Mutating a minibinder against Qipengyuania aspartate-semialdehyde dehydrogenase

The target is aspartate-semialdehyde dehydrogenase from Qipengyuania, or possibly one domain of it. The binding site includes the edge of a β-sheet and a neighbouring helix.

Target sequence: MIKKTFLLALPLALAACGSPQESEDPAPQSDEVWDTATLVVGENGMQKRYGNGMGFARFGGSRESADKLLEVAFETVPEKSSSEECGAGPMEFSGVGPLQVAYQDDRFVGWFLRESDDVMTIDGVQPGVTKLSDLKQDFEVREIDSTLPGEFEFTTSSYGTIRGFSEGDEITALQAGMSCFFR

Starting binder, 65 residues: MIRKEIKETKFDGEPALSLFIYFDGEEVGSPFFAFYLSNISEEEARKELEKIFEEVKEEYLKNNQ

Folding the sequences together gives this model.
Amino acid sequence: MIKKTFLLALPLALAACGSPQESEDPAPQSDEVWDTATLVVGENGMQKRYGNGMGFARFGGSRESADKLLEVAFETVPEKSSSEECGAGPMEFSGVGPLQVAYQDDRFVGWFLRESDDVMTIDGVQPGVTKLSDLKQDFEVREIDSTLPGEFEFTTSSYGTIRGFSEGDEITALQAGMSCFFR
Amino acid sequence: MIRKEIKETKFDGEPALSLFIYFDGEEVGSPFFAFYLSNISEEEARKELEKIFEEVKEEYLKNNQ
């Protein structure tokens, strides 16, 4: 458990060298993720901790609930779109920047996240920021031999599965649930 | 038919007032929205949760009625 009780800079008025550089600490802690992320995505949906509360949208929930969480988190109305030609059948989508969520039969069924500064997993895994080699150090990663180049999946700290895509050591996208991909 | 339940729960050992939203014949599971009672009174939290539910309900009825 990370010590979050530590008061900020200890102004002991000493040039104490050798203080642990805890800022470069290992895998992101859940408190750091919640302090940094506009929205957190995961194997079962997405969630937001805000000021005096929190919100959840899980796969299987209504489109209206998931869209409301997006609106609260990003303070904007999501952009809607649809496709009749997804591999898993017709889908509708809501998008906010690099995040796209998918609906089927008016149910929240998946998300796709491209490079983002402020959307990440509960473990702090973030396309465009987290390197695949660093992910492999902290999590079980399985590279997938598929027609989708660079596809992998990893086991989260909550023992779920998130899929990802890489170009070399760069993680370019993450995905959970159903998607519009043909495989 | 969309329905709600607002009840006290705990998150990380802290009491909260939580909104659960249910659709006819199904249960969504975990809370949809919650407010920590250490940060906001129960009266204010309930008011905000009721507002959130009514906004979701309004959109649901537009999409399904």
């Amino acid at each position: 458990m990370i010590k979050k009780t530590f008061l900020l800079a200890l102004p002991l008025a000493l040039a104490a060298c050798g203080s642990p550089q805890e800022s470069e600490d290992p895998a992101p802690q859940s408190d750091e993720v919640w302090d940094t992320a506009t929205l957190v995505v995961g194997e079962n949906g997405m969630q937001k901790r805000y000021g005096n509360g929190m919100g959840f949208a899980r796969f299987g929930g209504s489109r209206e609930s998931a869209d409301k969480l997006l609106e609260v988190a990003f303070e904007t109305v999501p952009e809607k779109s649809s496709s009749e030609e997804c591999g898993a059948g017709p889908m509708e989508f809501s998008g906010v920047g690099p995040l796209q969520v998918a609906y089927q039969d008016d149910r929240f069924v998946g998300w796709f996240l491209r490079e983002s500064d402020d959307v990440m997993t509960i473990d702090g895994v973030q396309p465009g920021v987290t390197k695949l080699s660093d992910l492999k150090q902290d999590f079980e990663v399985r590279e997938i031999d598929s027609t989708l180049p660079g596809e992998f999946e990893f086991t989260t700290s909550s023992y779920g599965t998130i899929r990802g895509f890489s170009e070399g050591d760069e993680i370019t996208a993450l995905q959970a649930g159903m998607s519009c991909f043909f495989r | 038919m969309i329905r709600k339940e607002i009840k006290e729960t705990k998150f990380d050992g802290e009491p909260a007032l939580s909104l659960f939203i249910y659709f006819d014949g199904e249960e969504v599971g975990s809370p949809f929205f919650a407010f920590y009672l250490s940060n906001i009174s129960e009266e204010e939290a309930r008011k905000e949760l009721e507002k959130i539910f009514e906004e979701v309900k309004e959109e649901y009825l537009k999409n399904n009625q």

The binder's third strand pairs with target N52, M54 and F56 through backbone hydrogen bonds, while its helix lies against target E64 and K68. All structures and binding outcomes here are computer predictions, not measurements. Every mutation is in the binder, and each design is compared with the baseline, the best design up to that point.

1. F33S replaces a third-strand ring that packs on target Y50, G55, L69 and V72, and E59I replaces a helix glutamate resting on target E64. The pair is predicted to be deleterious. No reliable pose emerges. Small, polar serine probably leaves a hydrophobic patch uncovered, though E59I may contribute.

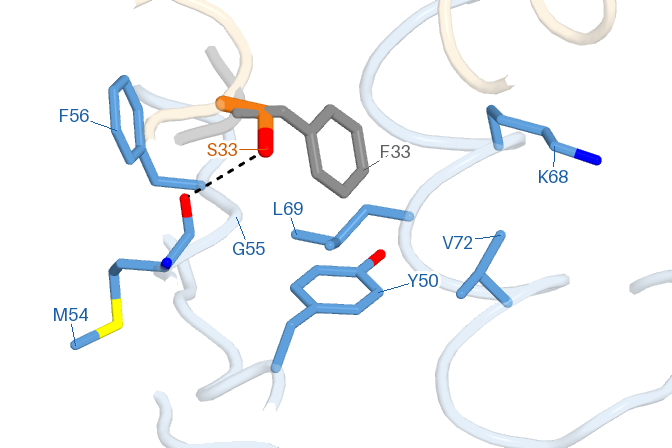
F33S near target Y50, L69 and V72, with the old side chain gray, the new one orange and target residues blue. Throughout, dashed lines are the polar contacts of just the one model drawn; the text follows the consensus of the predictions, so the two can differ.

2. F33L puts an aliphatic side chain on the same patch. Y36S shortens a residue that pairs its backbone with target N52 and packs on G53. The design scores below the baseline, and its placement is uncertain. Serine can still make backbone bonds, so lost side-chain packing at either position is a likelier cause.

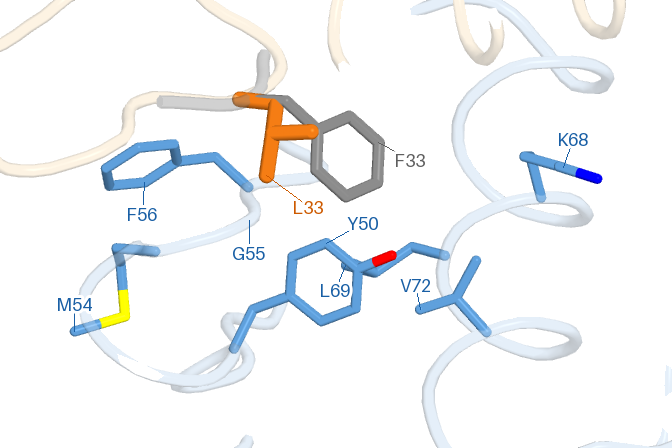
F33L beside target Y50, G55, L69 and V72.

3. P15D and F23V both alter the second strand, where the proline has no stable target contact and the phenylalanine touches target S62. The modelled interaction gets weaker, without a dependable pose. Valine may be too short to reach S62, or losing proline may disturb the binder's fold.

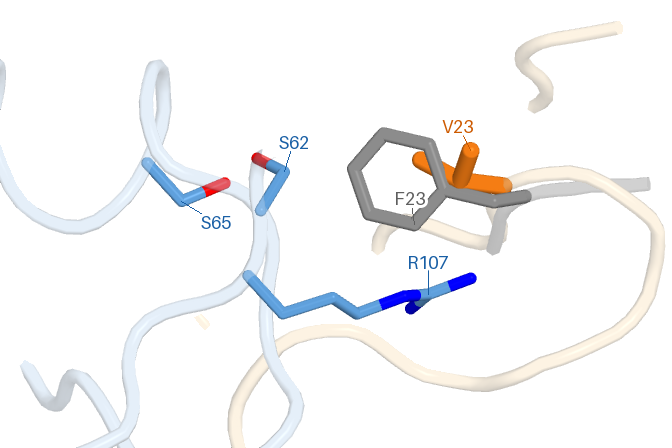
F23V near target S62, S65 and R107.

4. F23V, Y36L, E59I and N63L introduce aliphatic residues at contacts with target S62, with N52 and G53, and, for the latter two, with E64. The design scores far below the baseline. It cannot be placed with confidence. Two rings disappear, along with the side chain that hydrogen-bonds to target E64, and any of these losses could matter.

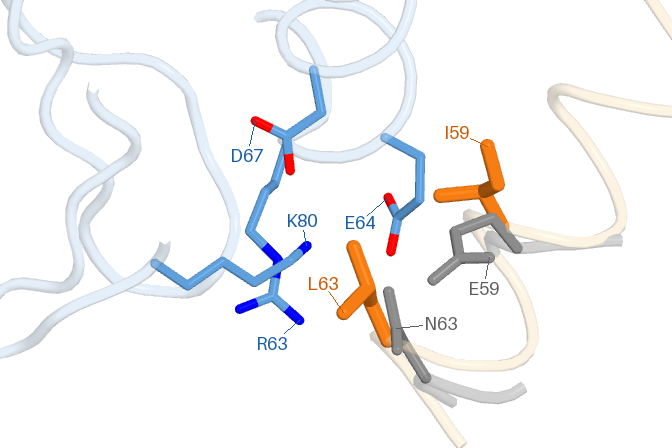
N63L and E59I near target R63, E64 and K80.

5. I21W enlarges a second-strand residue that only grazes target S65. E55D shortens a helix residue that packs against target K68 and forms a salt bridge with it. The pair is predicted to be neutral, and neither mutation is kept. Tryptophan reaches target S62 and S65, while aspartate keeps the bridge but loses the packing, so the effects may cancel.

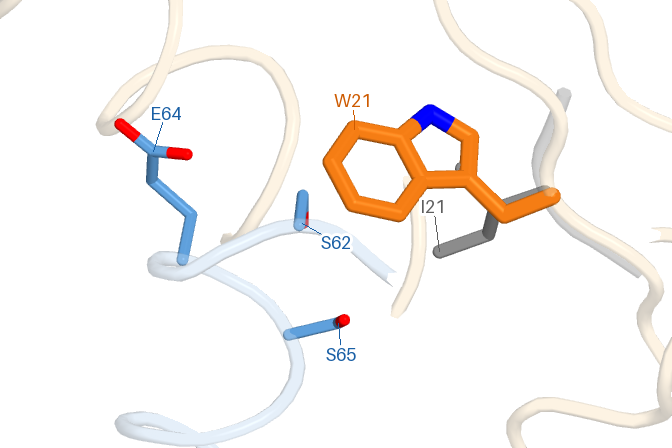
I21W beside target S62, E64 and S65.

6. F23Y adds a hydroxyl to the ring on target S62, and Y60K replaces a helix tyrosine lying against target E64. This design scores above the baseline and replaces it. Both contacts persist, and binder S30 now touches target R58. Lysine plausibly complements the acidic E64, and tyrosine may suit its polar surroundings, but their contributions cannot be separated.

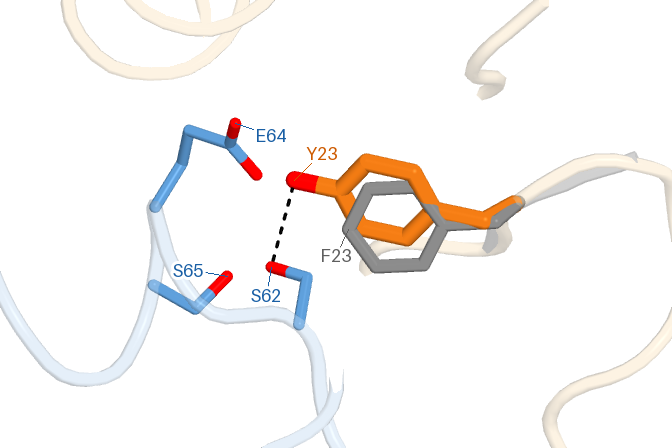
F23Y near target S62, E64 and S65.

7. D12V and I40H change loop residues, the first without a steady contact and the second brushing target N52. They accompany P31M, at a contact with target F56, and N63K, at the hydrogen bond to target E64. The set is expected to hurt badly, and the pose becomes unreliable. Losing the proline's rigidity or the asparagine's bond could be responsible.

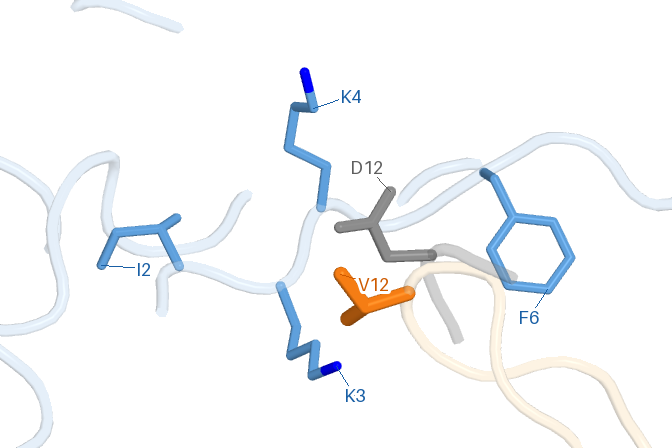
D12V with target I2, K3, K4 and F6.

8. K10S and E27K alter residues that skim target E22 and target G60 and R107, respectively. A34S changes a residue backbone-paired with target M54, and N63G removes the side chain bonded to target E64. The modelled interaction gets much weaker, with no trustworthy pose. Glycine may destabilize the helix, and the new lysine may repel target R107.

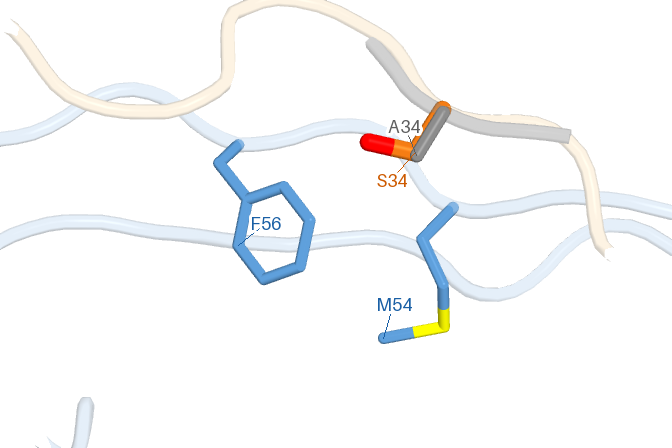
A34S beside target M54 and F56.

9. A34M lengthens the residue paired with target M54. Y36F removes the hydroxyl from a ring that covers target G53 and M54, at a position backbone-paired with N52. Together they are predicted to be beneficial, and both enter the baseline. The strand pairing holds, methionine packs on target M54 and F56 and makes a backbone hydrogen bond to Y50, and phenylalanine adds packing on N52. Binder F11 and D12 also pick up contacts near the target's N-terminus. Fuller hydrophobic coverage of the strand is a likely explanation.

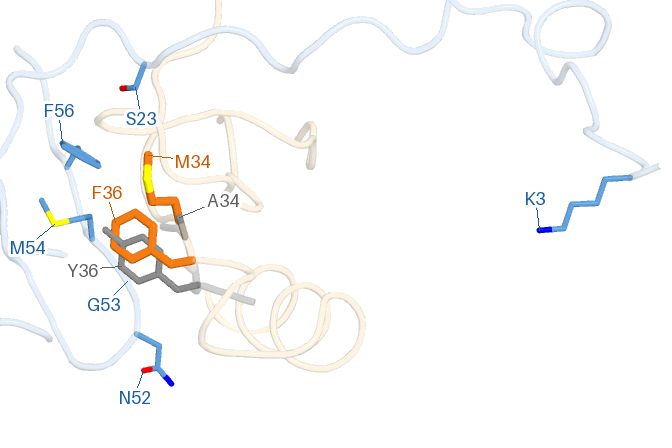
Y36F and A34M along target N52, G53, M54 and F56.

10. E8P changes a first-strand residue touching target P20, and Y23V removes the ring on target S62. E59I and N63L replace residues that contact target E64 and, respectively, form a salt bridge with K80 and pack on R63. The combination is predicted to be very damaging. No convincing pose remains, perhaps because proline disrupts the strand while the helix loses polar contacts.

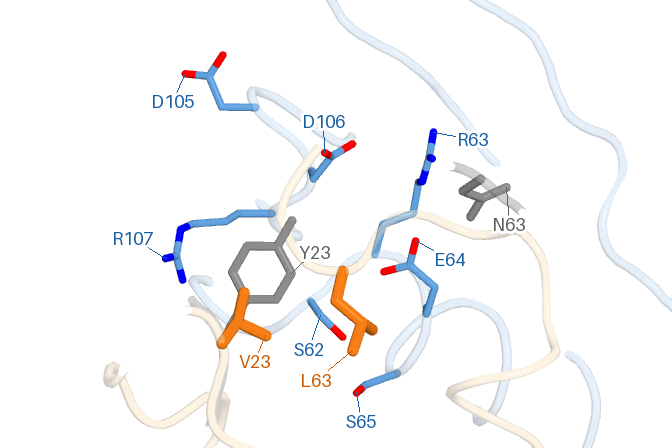
N63L and Y23V near target S62, R63, E64 and R107.

11. Y23V, F32V, F33R and M34A change the contact with target S62 and three consecutive third-strand residues. Those three pack, in order, on target S65 and K68, on the patch around Y50, and on M54 and F56. The design scores far below the baseline and has no reliable placement. Stripping so much packing while putting a charge by target L69 and V72 probably undermines the interface.

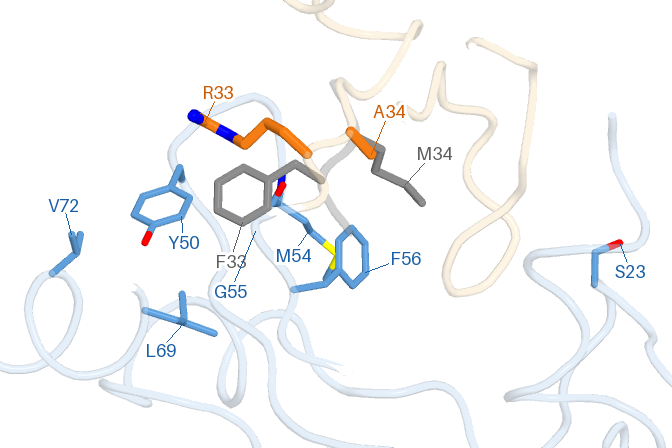
F33R and M34A near target Y50, M54, F56, L69 and V72.

12. F35I alone replaces a third-strand ring that lies on target Y50 and N52. It is predicted to be strongly deleterious. Isoleucine makes only faint contact with target N52 and G53. Binder F36 gains a hydrogen bond to target N52, but binder K10 loses its contacts with target Q21 to S23. Hydrophobicity alone seems insufficient at position 35, which may need the ring's reach and flat face.

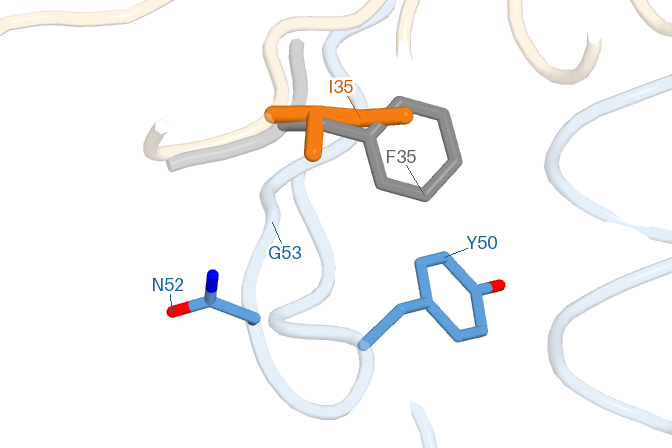
F35I beside target Y50, N52 and G53.

13. E26D shortens the loop residue salt-bridged to target R107. F32L and F33M replace the rings on target S65 and K68 and on the Y50 patch, while E59L replaces the glutamate contacting target E64 and K80. The modelled interaction gets stronger, and all four are carried forward. The pose shifts, keeping the bridge to target R107 and the backbone pairing with F56. L32 still touches target S65, M33 covers Y50 and G55, and L59 packs on E64 and K68. Slimmer side chains may let the binder settle differently, though no single mutation can be credited. Binder K10 loses the same contacts as in design 12, suggesting that they are dispensable.

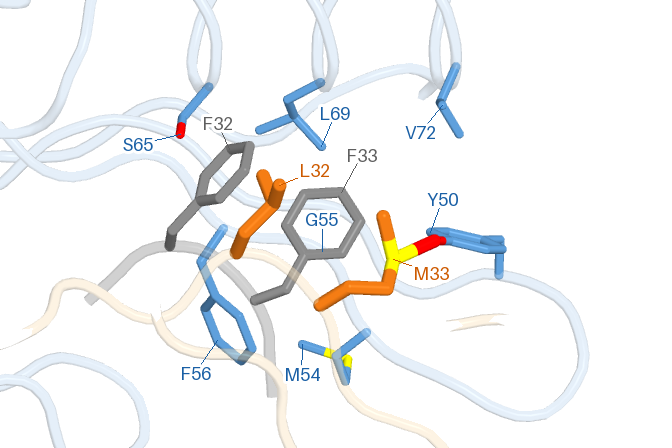
F33M and F32L near target Y50, G55, F56 and S65.

14. M34A removes the methionine packed on target M54 and F56, and E55K reverses the charge that pairs with target K68. This is expected to hurt considerably. The pose is no longer dependable, plausibly because packing is lost and an attraction becomes a repulsion.

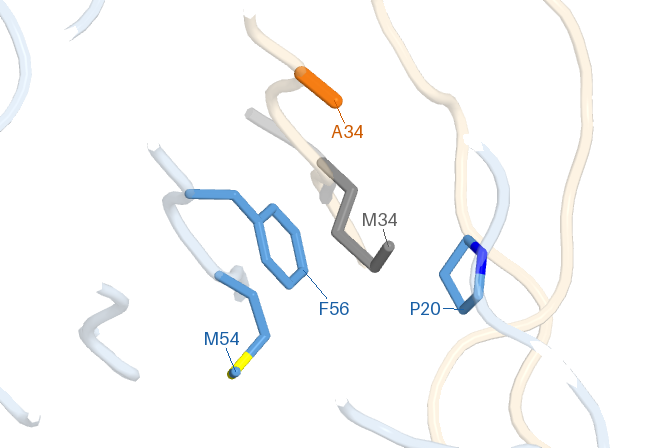
M34A near target P20, M54 and F56.

15. F11W enlarges a first-strand ring resting on target M54 and F56, while F36V shrinks the residue covering target G53 and M54. The design scores well below the baseline, with no credible pose. Tryptophan may crowd the site, or valine may leave it exposed. Serine and leucine at position 36 also appear only in lower-scoring designs, though never alone.

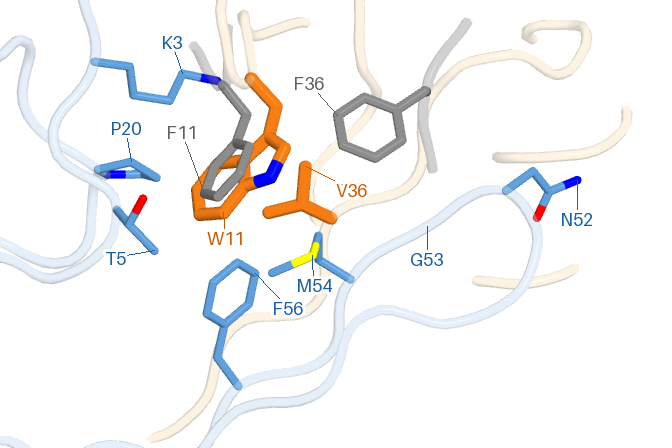
F36V and F11W around target N52, G53, M54 and F56.

16. K60R swaps one positive side chain for another at the helix contact with target E64. The modelled interaction becomes much weaker. Yet arginine keeps the packing and forms a salt bridge with E64, so the contacts do not explain the result.

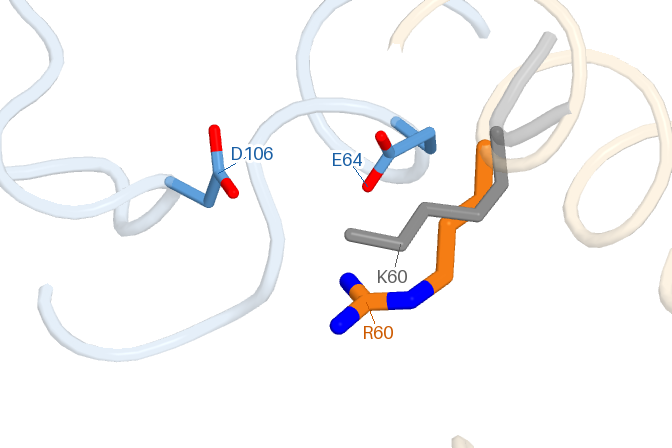
K60R near target E64 and D106.

17. D24G removes a loop side chain that only brushes target R107. The mutation is predicted to be advantageous and joins the baseline. Glycine stays in marginal contact, but the pose shifts and binder Y23 gains a backbone hydrogen bond to target R107. Glycine's freedom may let the loop adopt the shape that this bond needs.

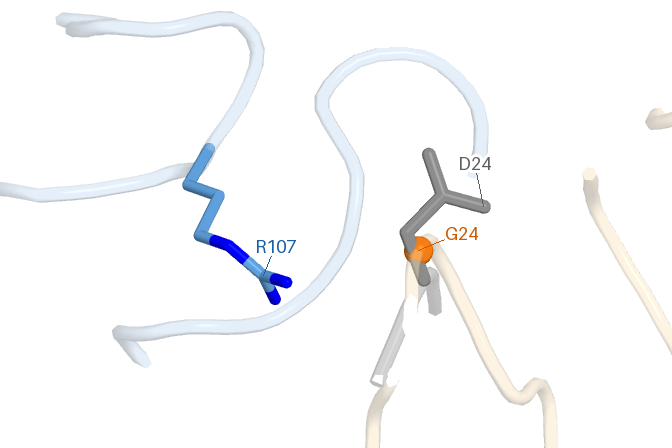
D24G beside target R107.

18. F11V shrinks the ring on target M54 and F56, and D26E lengthens the partner of target R107. In the helix, V56R changes a contact with target E64 and K68, and N63F replaces a residue that touches R63 and hydrogen-bonds to E64 and K80. The set is predicted to be highly damaging, and no reliable pose is found. Glutamate 26 serves in earlier baselines, so the other three mutations are likelier causes.

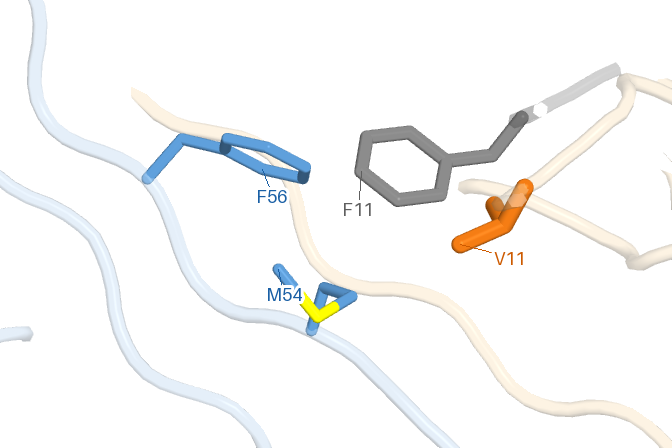
F11V near target M54 and F56.

Design 17 is the best overall. It scores far above the start and has a confidently predicted interface, carrying F23Y, D24G, E26D, F32L, F33M, A34M, Y36F, E59L and Y60K.

Final binder: MIRKEIKETKFDGEPALSLFIYYGGDEVGSPLMMFFLSNISEEEARKELEKIFEEVKELKLKNNQ

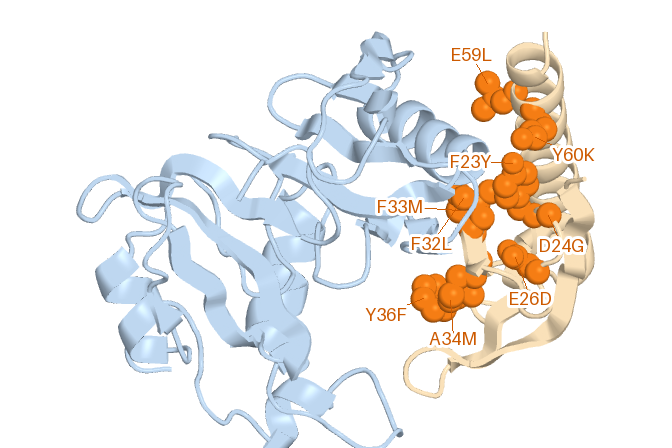
The final complex, with the target pale blue, the binder pale orange and side chains that differ from the start as orange spheres.

Against this target, the predictions favor a strand whose residues 32, 34 and 36 pair with target F56, M54 and N52, covered by substantial hydrophobic side chains. These include leucine at 32, methionine at 33 and 34, and phenylalanine at 35, 36 and nearby 11. Beside target S62 and R107, they favor tyrosine at 23, glycine at 24 and an acid at 26. Along target E64 and K68, the preferred helix has an acid at 55, valine at 56, leucine at 59, lysine at 60 and asparagine at 63.

The clearest changes to avoid are F35I and K60R, each predicted to be very damaging alone. Valine at 23, non-aromatic residues at 36, a positive charge at 55 and replacements of binder N63 also look unfavorable, but that evidence comes only from combined mutations.